An antibody Fv against ribosome-binding factor A, one substitution at a time

The surface this antibody covered ran along a charged and polar helix of the target, through the more hydrophobic loop that follows it, and onto the edge of a neighboring strand. The target was ribosome-binding factor A from Candidatus Hakubella thermalkaliphila, and the binder was an Fv of 220 residues. All structures and changes in binding described here were computed, and none has been checked by experiment.

Target sequence: MVRVKSIRVQRLEETIKEELSQLLHQKIKDPRIGFVTITDVELSPDLRRAVIFITIMGDDEEKEKTMAGLKSALGFLRGELDQRLKLKCSPALEFNLDRSIDKGLRIASLLKEIDRE

Starting Fv: VH: DVQLQESGPSLVKPSQTLSLTCSVTGDSFSENWWSWIRKFPGNRLEYMGYVNYGDNTFYNPSLKSRISITRDTSKNQYYLDLNSVTTEDTATYYCANRNLFYWGQGTLVTVSA VL: DIVLTQSPATLSVTPGNSVSLSCRASQSVLSLLHWYQQKSHESPRLLIKYGSTRESGIPSRFRGRGRGTRFRLSINSVETEDFGMYFCQQSNSPFATFGGGTKLEIK

The prefixes H: and L: mark the antibody's heavy and light chains, and residues without a prefix belong to the target. Numbering is sequential along each chain. In the starting model, the light chain lay mostly along the helix from Lys17 to Gln26, while the heavy chain covered the loop from Lys29 to Phe35, and both chains met His25. Each candidate was made from the incumbent, the best design up to that point, and compared with it.

H:S30W, in CDR-H1, lowered predicted affinity. H:Ser30 had rested against Lys29, and the tryptophan did the same without finding another partner. An indole can lie well along the aliphatic part of a lysine, but here the extra bulk apparently bought nothing. The contacts did not show why it was a liability, and the starting design remained the incumbent.

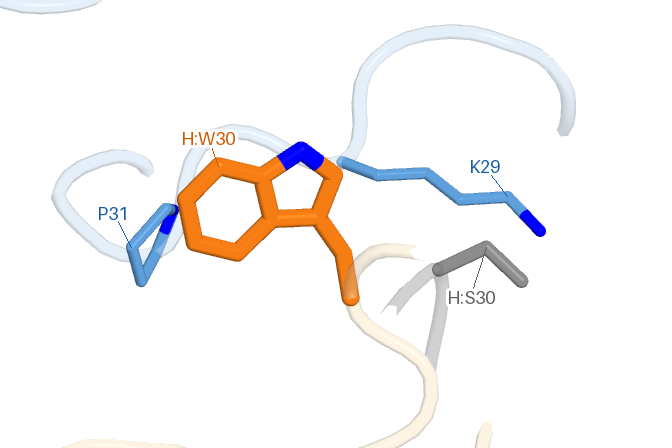
H:S30W beside Lys29 and Pro31, with the old side chain in gray, the new one in orange and target residues in blue. These views use one predicted model apiece and draw its polar contacts as dashes; the text follows the consensus of the predictions, so the two can differ.

With L:N92R, in CDR-L3, predicted affinity was higher. L:Asn92 had only grazed Phe35 and Thr37. The arginine hydrogen-bonded to the backbone of Ile38, and its own backbone bonded to Thr37. Elsewhere, H:Asn99 came into contact with His25. A strand edge offers backbone groups that a long hydrogen-bond donor can reach, and this anchoring probably outweighed the cost of bringing a positive charge near Lys17. This candidate became the incumbent, so L:Arg92 was carried forward.

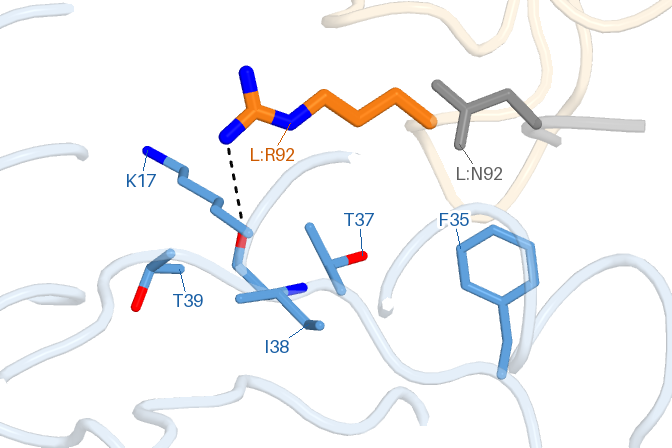
L:N92R with Lys17, Phe35, Thr37, Ile38 and Thr39.

L:S91I, at the adjacent position, gave a far lower predicted affinity. L:Ser91 had both hydrogen-bonded to His25 and packed against it, whereas the isoleucine merely brushed Thr37. The antibody shifted on the target, L:Tyr50 lost its packing against His25 and Gln26, and L:Pro94 came away from Phe35. A new bond from H:Asn56 to the Pro31 backbone did not make up for this. The likely lesson was that the space beside His25 suited a small hydroxyl side chain and could not take a branched hydrocarbon in the same pose.

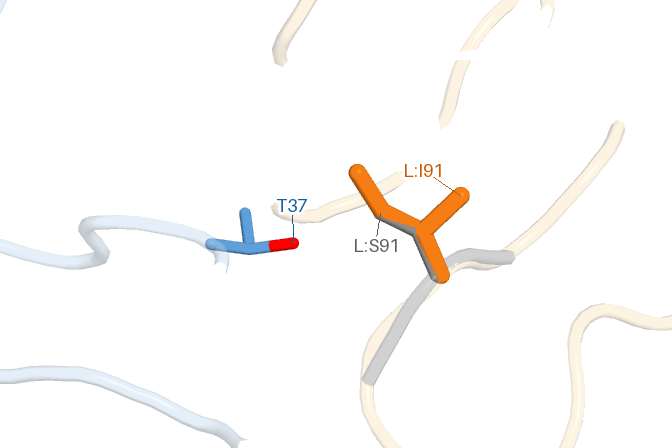
L:S91I near Thr37, with the old binder laid onto the new pose.

Predicted affinity was lower for L:L30E, in CDR-L1. L:Leu30 had packed against Lys17, and the glutamate kept that contact while adding a salt bridge to the same lysine. However, the hydrogen bond between the L:Arg92 backbone and Thr37 disappeared. Glu14 and Glu18 also lay nearby, so the carboxylate may have met repulsion as well as attraction. An exposed salt bridge often yields little once the cost of shedding water is paid, and the leucine was kept.

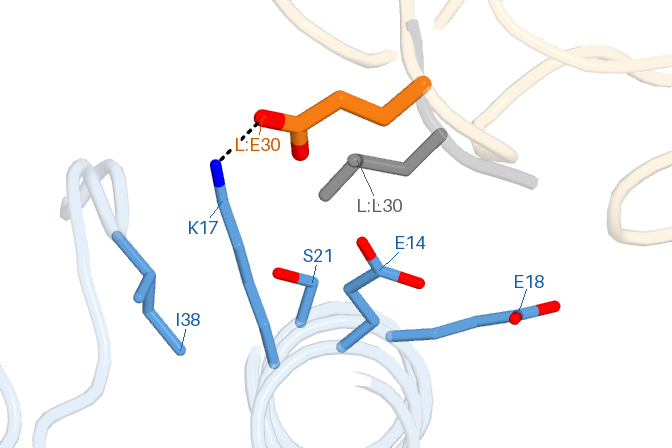
L:L30E among Glu14, Lys17, Glu18, Ser21 and Ile38.

Making H:F101L in CDR-H3 left predicted affinity much lower. H:Phe101 had packed against His25, and with leucine in its place the complex could no longer be modeled in a reliable arrangement. That left no trustworthy new contacts to inspect. Leucine is hydrophobic too, but it is smaller and lacks a flat ring, which suggested that the size and shape of phenylalanine mattered against the histidine.

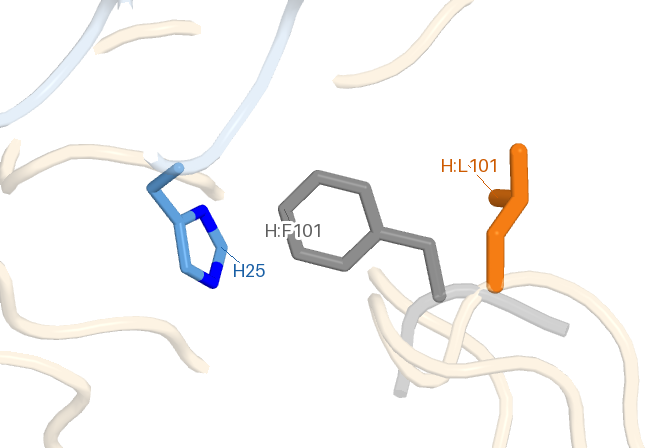
H:F101L and His25, with the variant laid onto the earlier design's pose.

L:S93P, in CDR-L3, also came out far lower in predicted affinity. L:Ser93 had made only glancing contact with Phe35, yet the proline variant had no well-defined binding mode, so the lost contact hardly explained the result. Proline removes a backbone NH and restricts the chain, and here it sat directly before L:Pro94. It may have distorted the loop that presented L:Ser91 and L:Arg92 to the target.

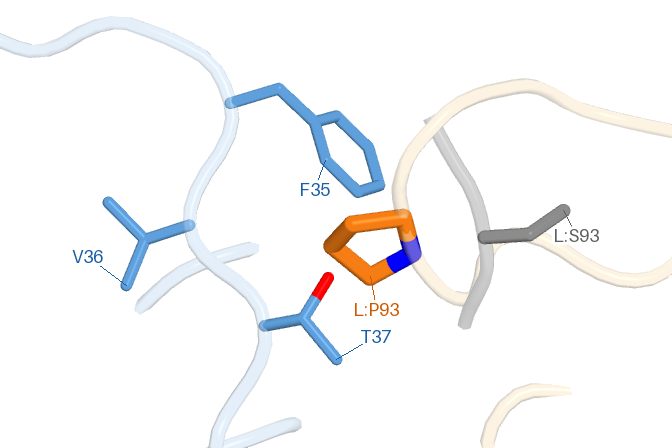
L:S93P with Phe35, Val36 and Thr37, the variant laid onto the earlier design's pose.

For L:P94L, predicted affinity was essentially unchanged. L:Pro94 had lain against Phe35 and Met57. The leucine kept Phe35, gave up Met57 and reached Leu24, His25 and Val36. In the heavy chain, H:Tyr50 gained packing on Phe35, H:Asn52 gained packing on Pro31, and H:Asn56 bonded to the Pro31 backbone. This largely nonpolar patch seemed to accept either hydrophobic side chain, although the contacts did not explain why the broader footprint brought no benefit. The incumbent kept its proline.

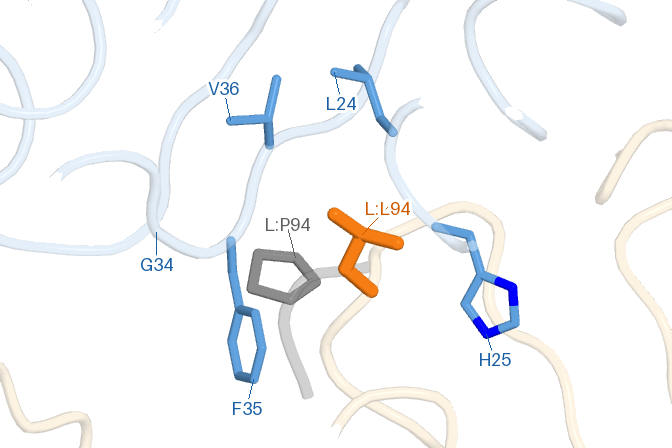
L:P94L with Leu24, His25, Gly34, Phe35 and Val36, the old binder laid onto the new pose.

H:F101H led to a much lower predicted affinity. Where H:Phe101 had packed on His25, the histidine held no persistent contact with the target. It preserved a flat aromatic ring, but a smaller and more polar one. Taken with the leucine result, this implied that neither hydrophobicity nor aromaticity was enough alone, and that the position needed the large nonpolar face of phenylalanine.

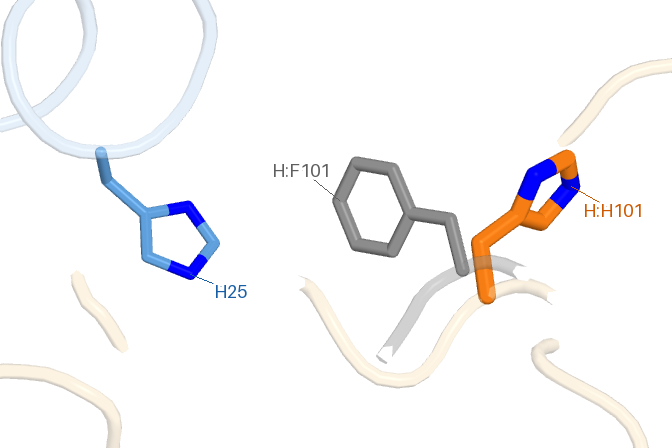
H:F101H shown with His25.

Predicted affinity was far lower with L:S31D, in CDR-L1. L:Ser31 had hydrogen-bonded to Gln22, and the aspartate variant could not be placed on the target with any certainty. Any explanation was therefore tentative. Aspartate is larger than serine, cannot normally donate a hydrogen bond through its side chain, and would have put a negative charge close to Glu18.

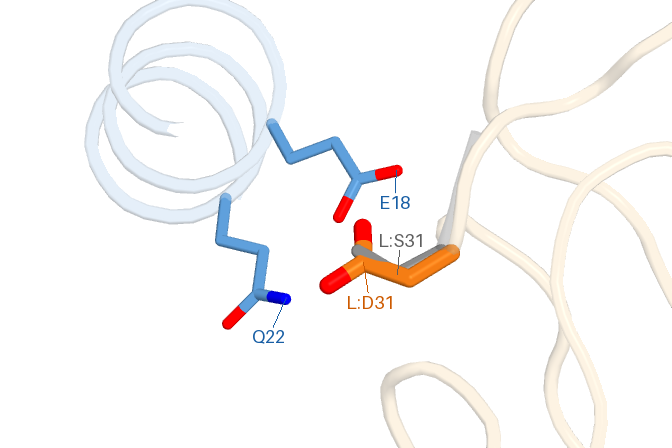
L:S31D with Glu18 and Gln22, the variant laid onto the earlier design's pose.

L:S31Y, at the same position, produced a lower predicted affinity than the incumbent's. In place of the serine's bond to Gln22, the tyrosine packed on Lys17 and hydrogen-bonded to Ser21 and the Ile38 backbone, but it did so in a shifted pose. L:Leu30 left Lys17, and L:Leu32 left Ser21 and Gln22. Meanwhile L:Tyr50 picked up Glu18 and Ser21, and H:Glu31 met Lys29. The tyrosine's own contacts looked attractive, but they came at the expense of its neighbors. Both substitutions were consistent with a site best suited to a small, neutral, polar residue.

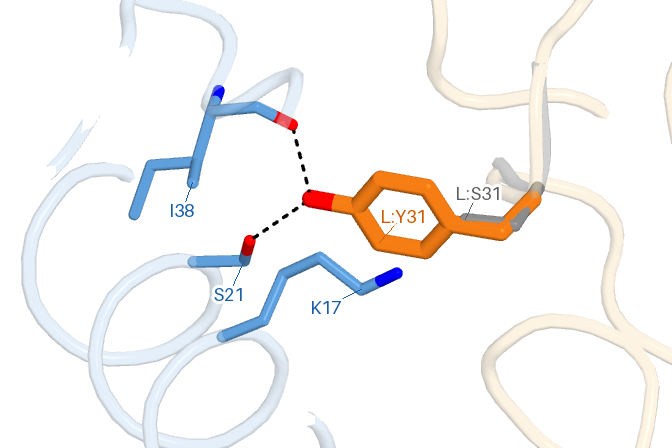
L:S31Y with Lys17, Ser21 and Ile38, the old binder laid onto the new pose.

In CDR-H2, H:N52D resulted in far lower predicted affinity. H:Asn52 had hydrogen-bonded to the backbone of Pro31. The aspartate lost that bond and sat near the like charge of Glu62, the pose moved, and H:Asn99 lost contact with His25. A proline within a chain has no backbone NH, so its carbonyl needs a donor, which an amide supplies and a carboxylate does not. The missing donor and the added charge probably both contributed, despite the nearly identical shape of the two side chains.

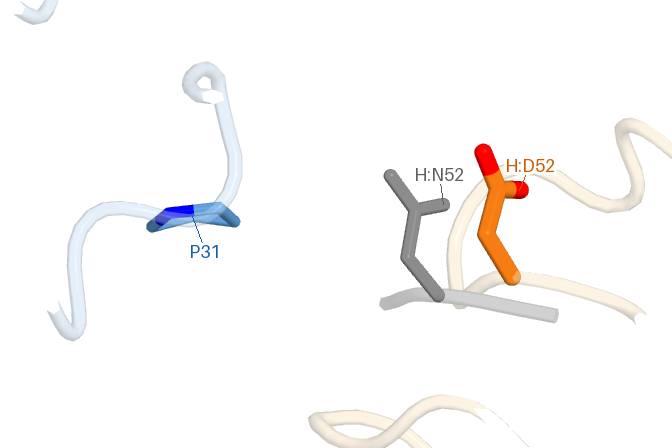
H:N52D shown with Pro31.

L:L32F, in CDR-L1, was much lower in predicted affinity. L:Leu32 had fitted against Ser21 and Gln22 on the helix, and the phenylalanine variant gave no dependable pose. A rigid, wider ring may have been too much for a place so close to the helix surface.

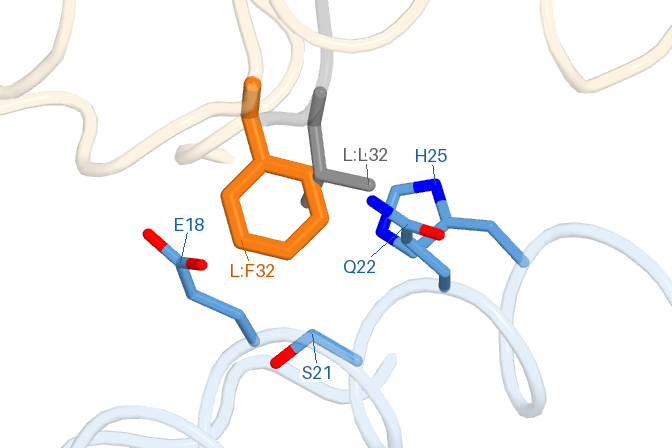
L:L32F with Glu18, Ser21, Gln22 and His25.

Predicted affinity stayed about level with H:T57I, in CDR-H2. Neither the threonine nor the isoleucine made lasting contact with the target. Both are beta-branched, so the exchange probably left the local backbone much as it was while changing a group the target did not engage. It was not carried forward.

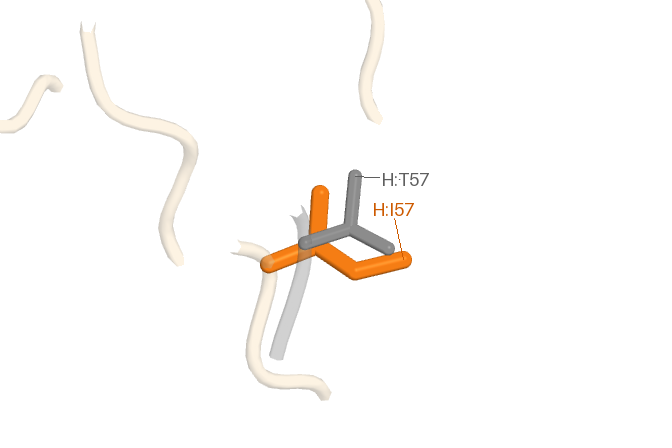
H:T57I, with no target residue close enough to be drawn.

L:L32I yielded a far lower predicted affinity. The packing of L:Leu32 on Ser21 and Gln22 again gave way to an uncertain pose. Isoleucine has about the same volume as leucine but branches closer to the backbone, so excess size could not account for both results at this position. A requirement for leucine's particular shape was the more plausible reading.

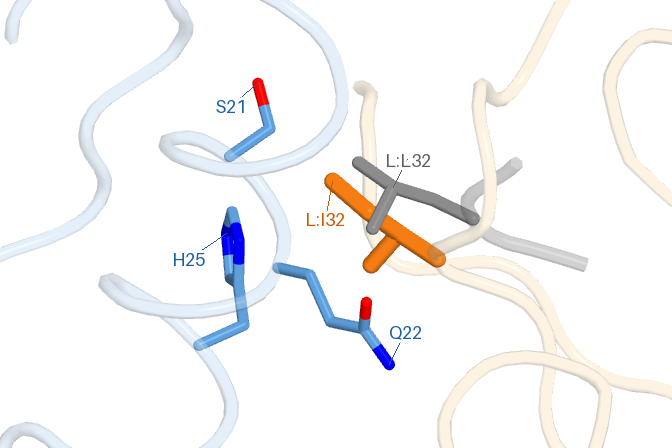
L:L32I with Ser21, Gln22 and His25.

H:N99R, in CDR-H3, made predicted affinity higher. H:Asn99 had packed on His25 alone, while the arginine lay against both His25 and Gln26. Across the interface, H:Tyr47 and H:Tyr50 gained packing on Phe35, and H:Asn52 on Pro31. The longer side chain presumably covered more of the end of the helix without displacing its neighbors. Some of those distant contacts had also appeared with L:P94L to no advantage, so they were unlikely to be the whole explanation. This candidate became the incumbent.

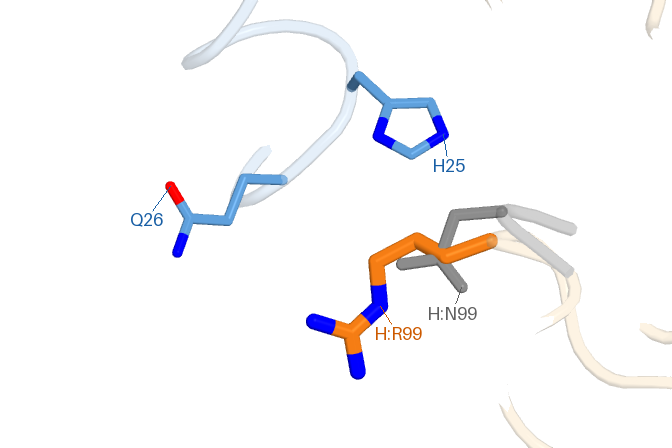
H:N99R shown with His25 and Gln26.

The best design overall was L:N92R+H:N99R. Its predicted affinity was far higher than that of the starting Fv, and its interface was modeled with confidence.

Final Fv: VH: DVQLQESGPSLVKPSQTLSLTCSVTGDSFSENWWSWIRKFPGNRLEYMGYVNYGDNTFYNPSLKSRISITRDTSKNQYYLDLNSVTTEDTATYYCANRRLFYWGQGTLVTVSA VL: DIVLTQSPATLSVTPGNSVSLSCRASQSVLSLLHWYQQKSHESPRLLIKYGSTRESGIPSRFRGRGRGTRFRLSINSVETEDFGMYFCQQSRSPFATFGGGTKLEIK

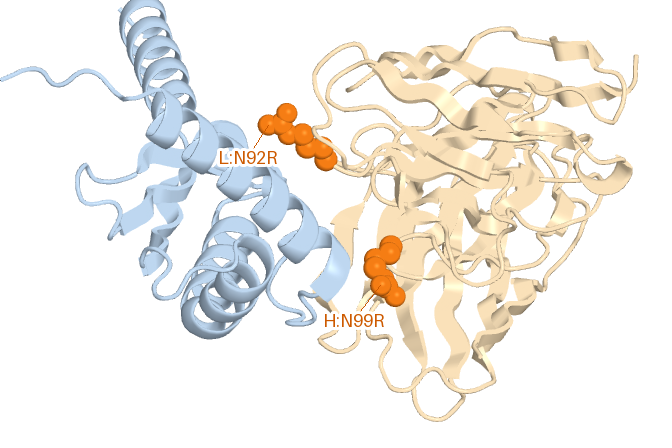
The whole final complex, with the target in pale blue, the binder in pale orange and the side chains that differ from the start as orange spheres.

The predictions favored a binder built around His25, with a large nonpolar ring at H:Phe101, a small hydroxyl at L:Ser91, a hydrogen-bonding aromatic at L:Tyr50 and a long side chain at H:Arg99. Along the helix, they favored leucines at L:30 and L:32 and a small polar residue at L:31, with L:Arg67 pairing with Glu18. Exposed target backbone was best served by hydrogen-bond donors, notably L:Arg92 at Ile38 and H:Asn52 at Pro31. Phe35 and Met57 drew aromatic and other hydrophobic side chains, with some latitude at L:94. The changes to avoid, on these predictions, were acidic residues at L:30, L:31 and H:52, extra bulk at H:30, L:31 and L:91, proline at L:93, and seemingly conservative replacements for L:Leu32 or H:Phe101.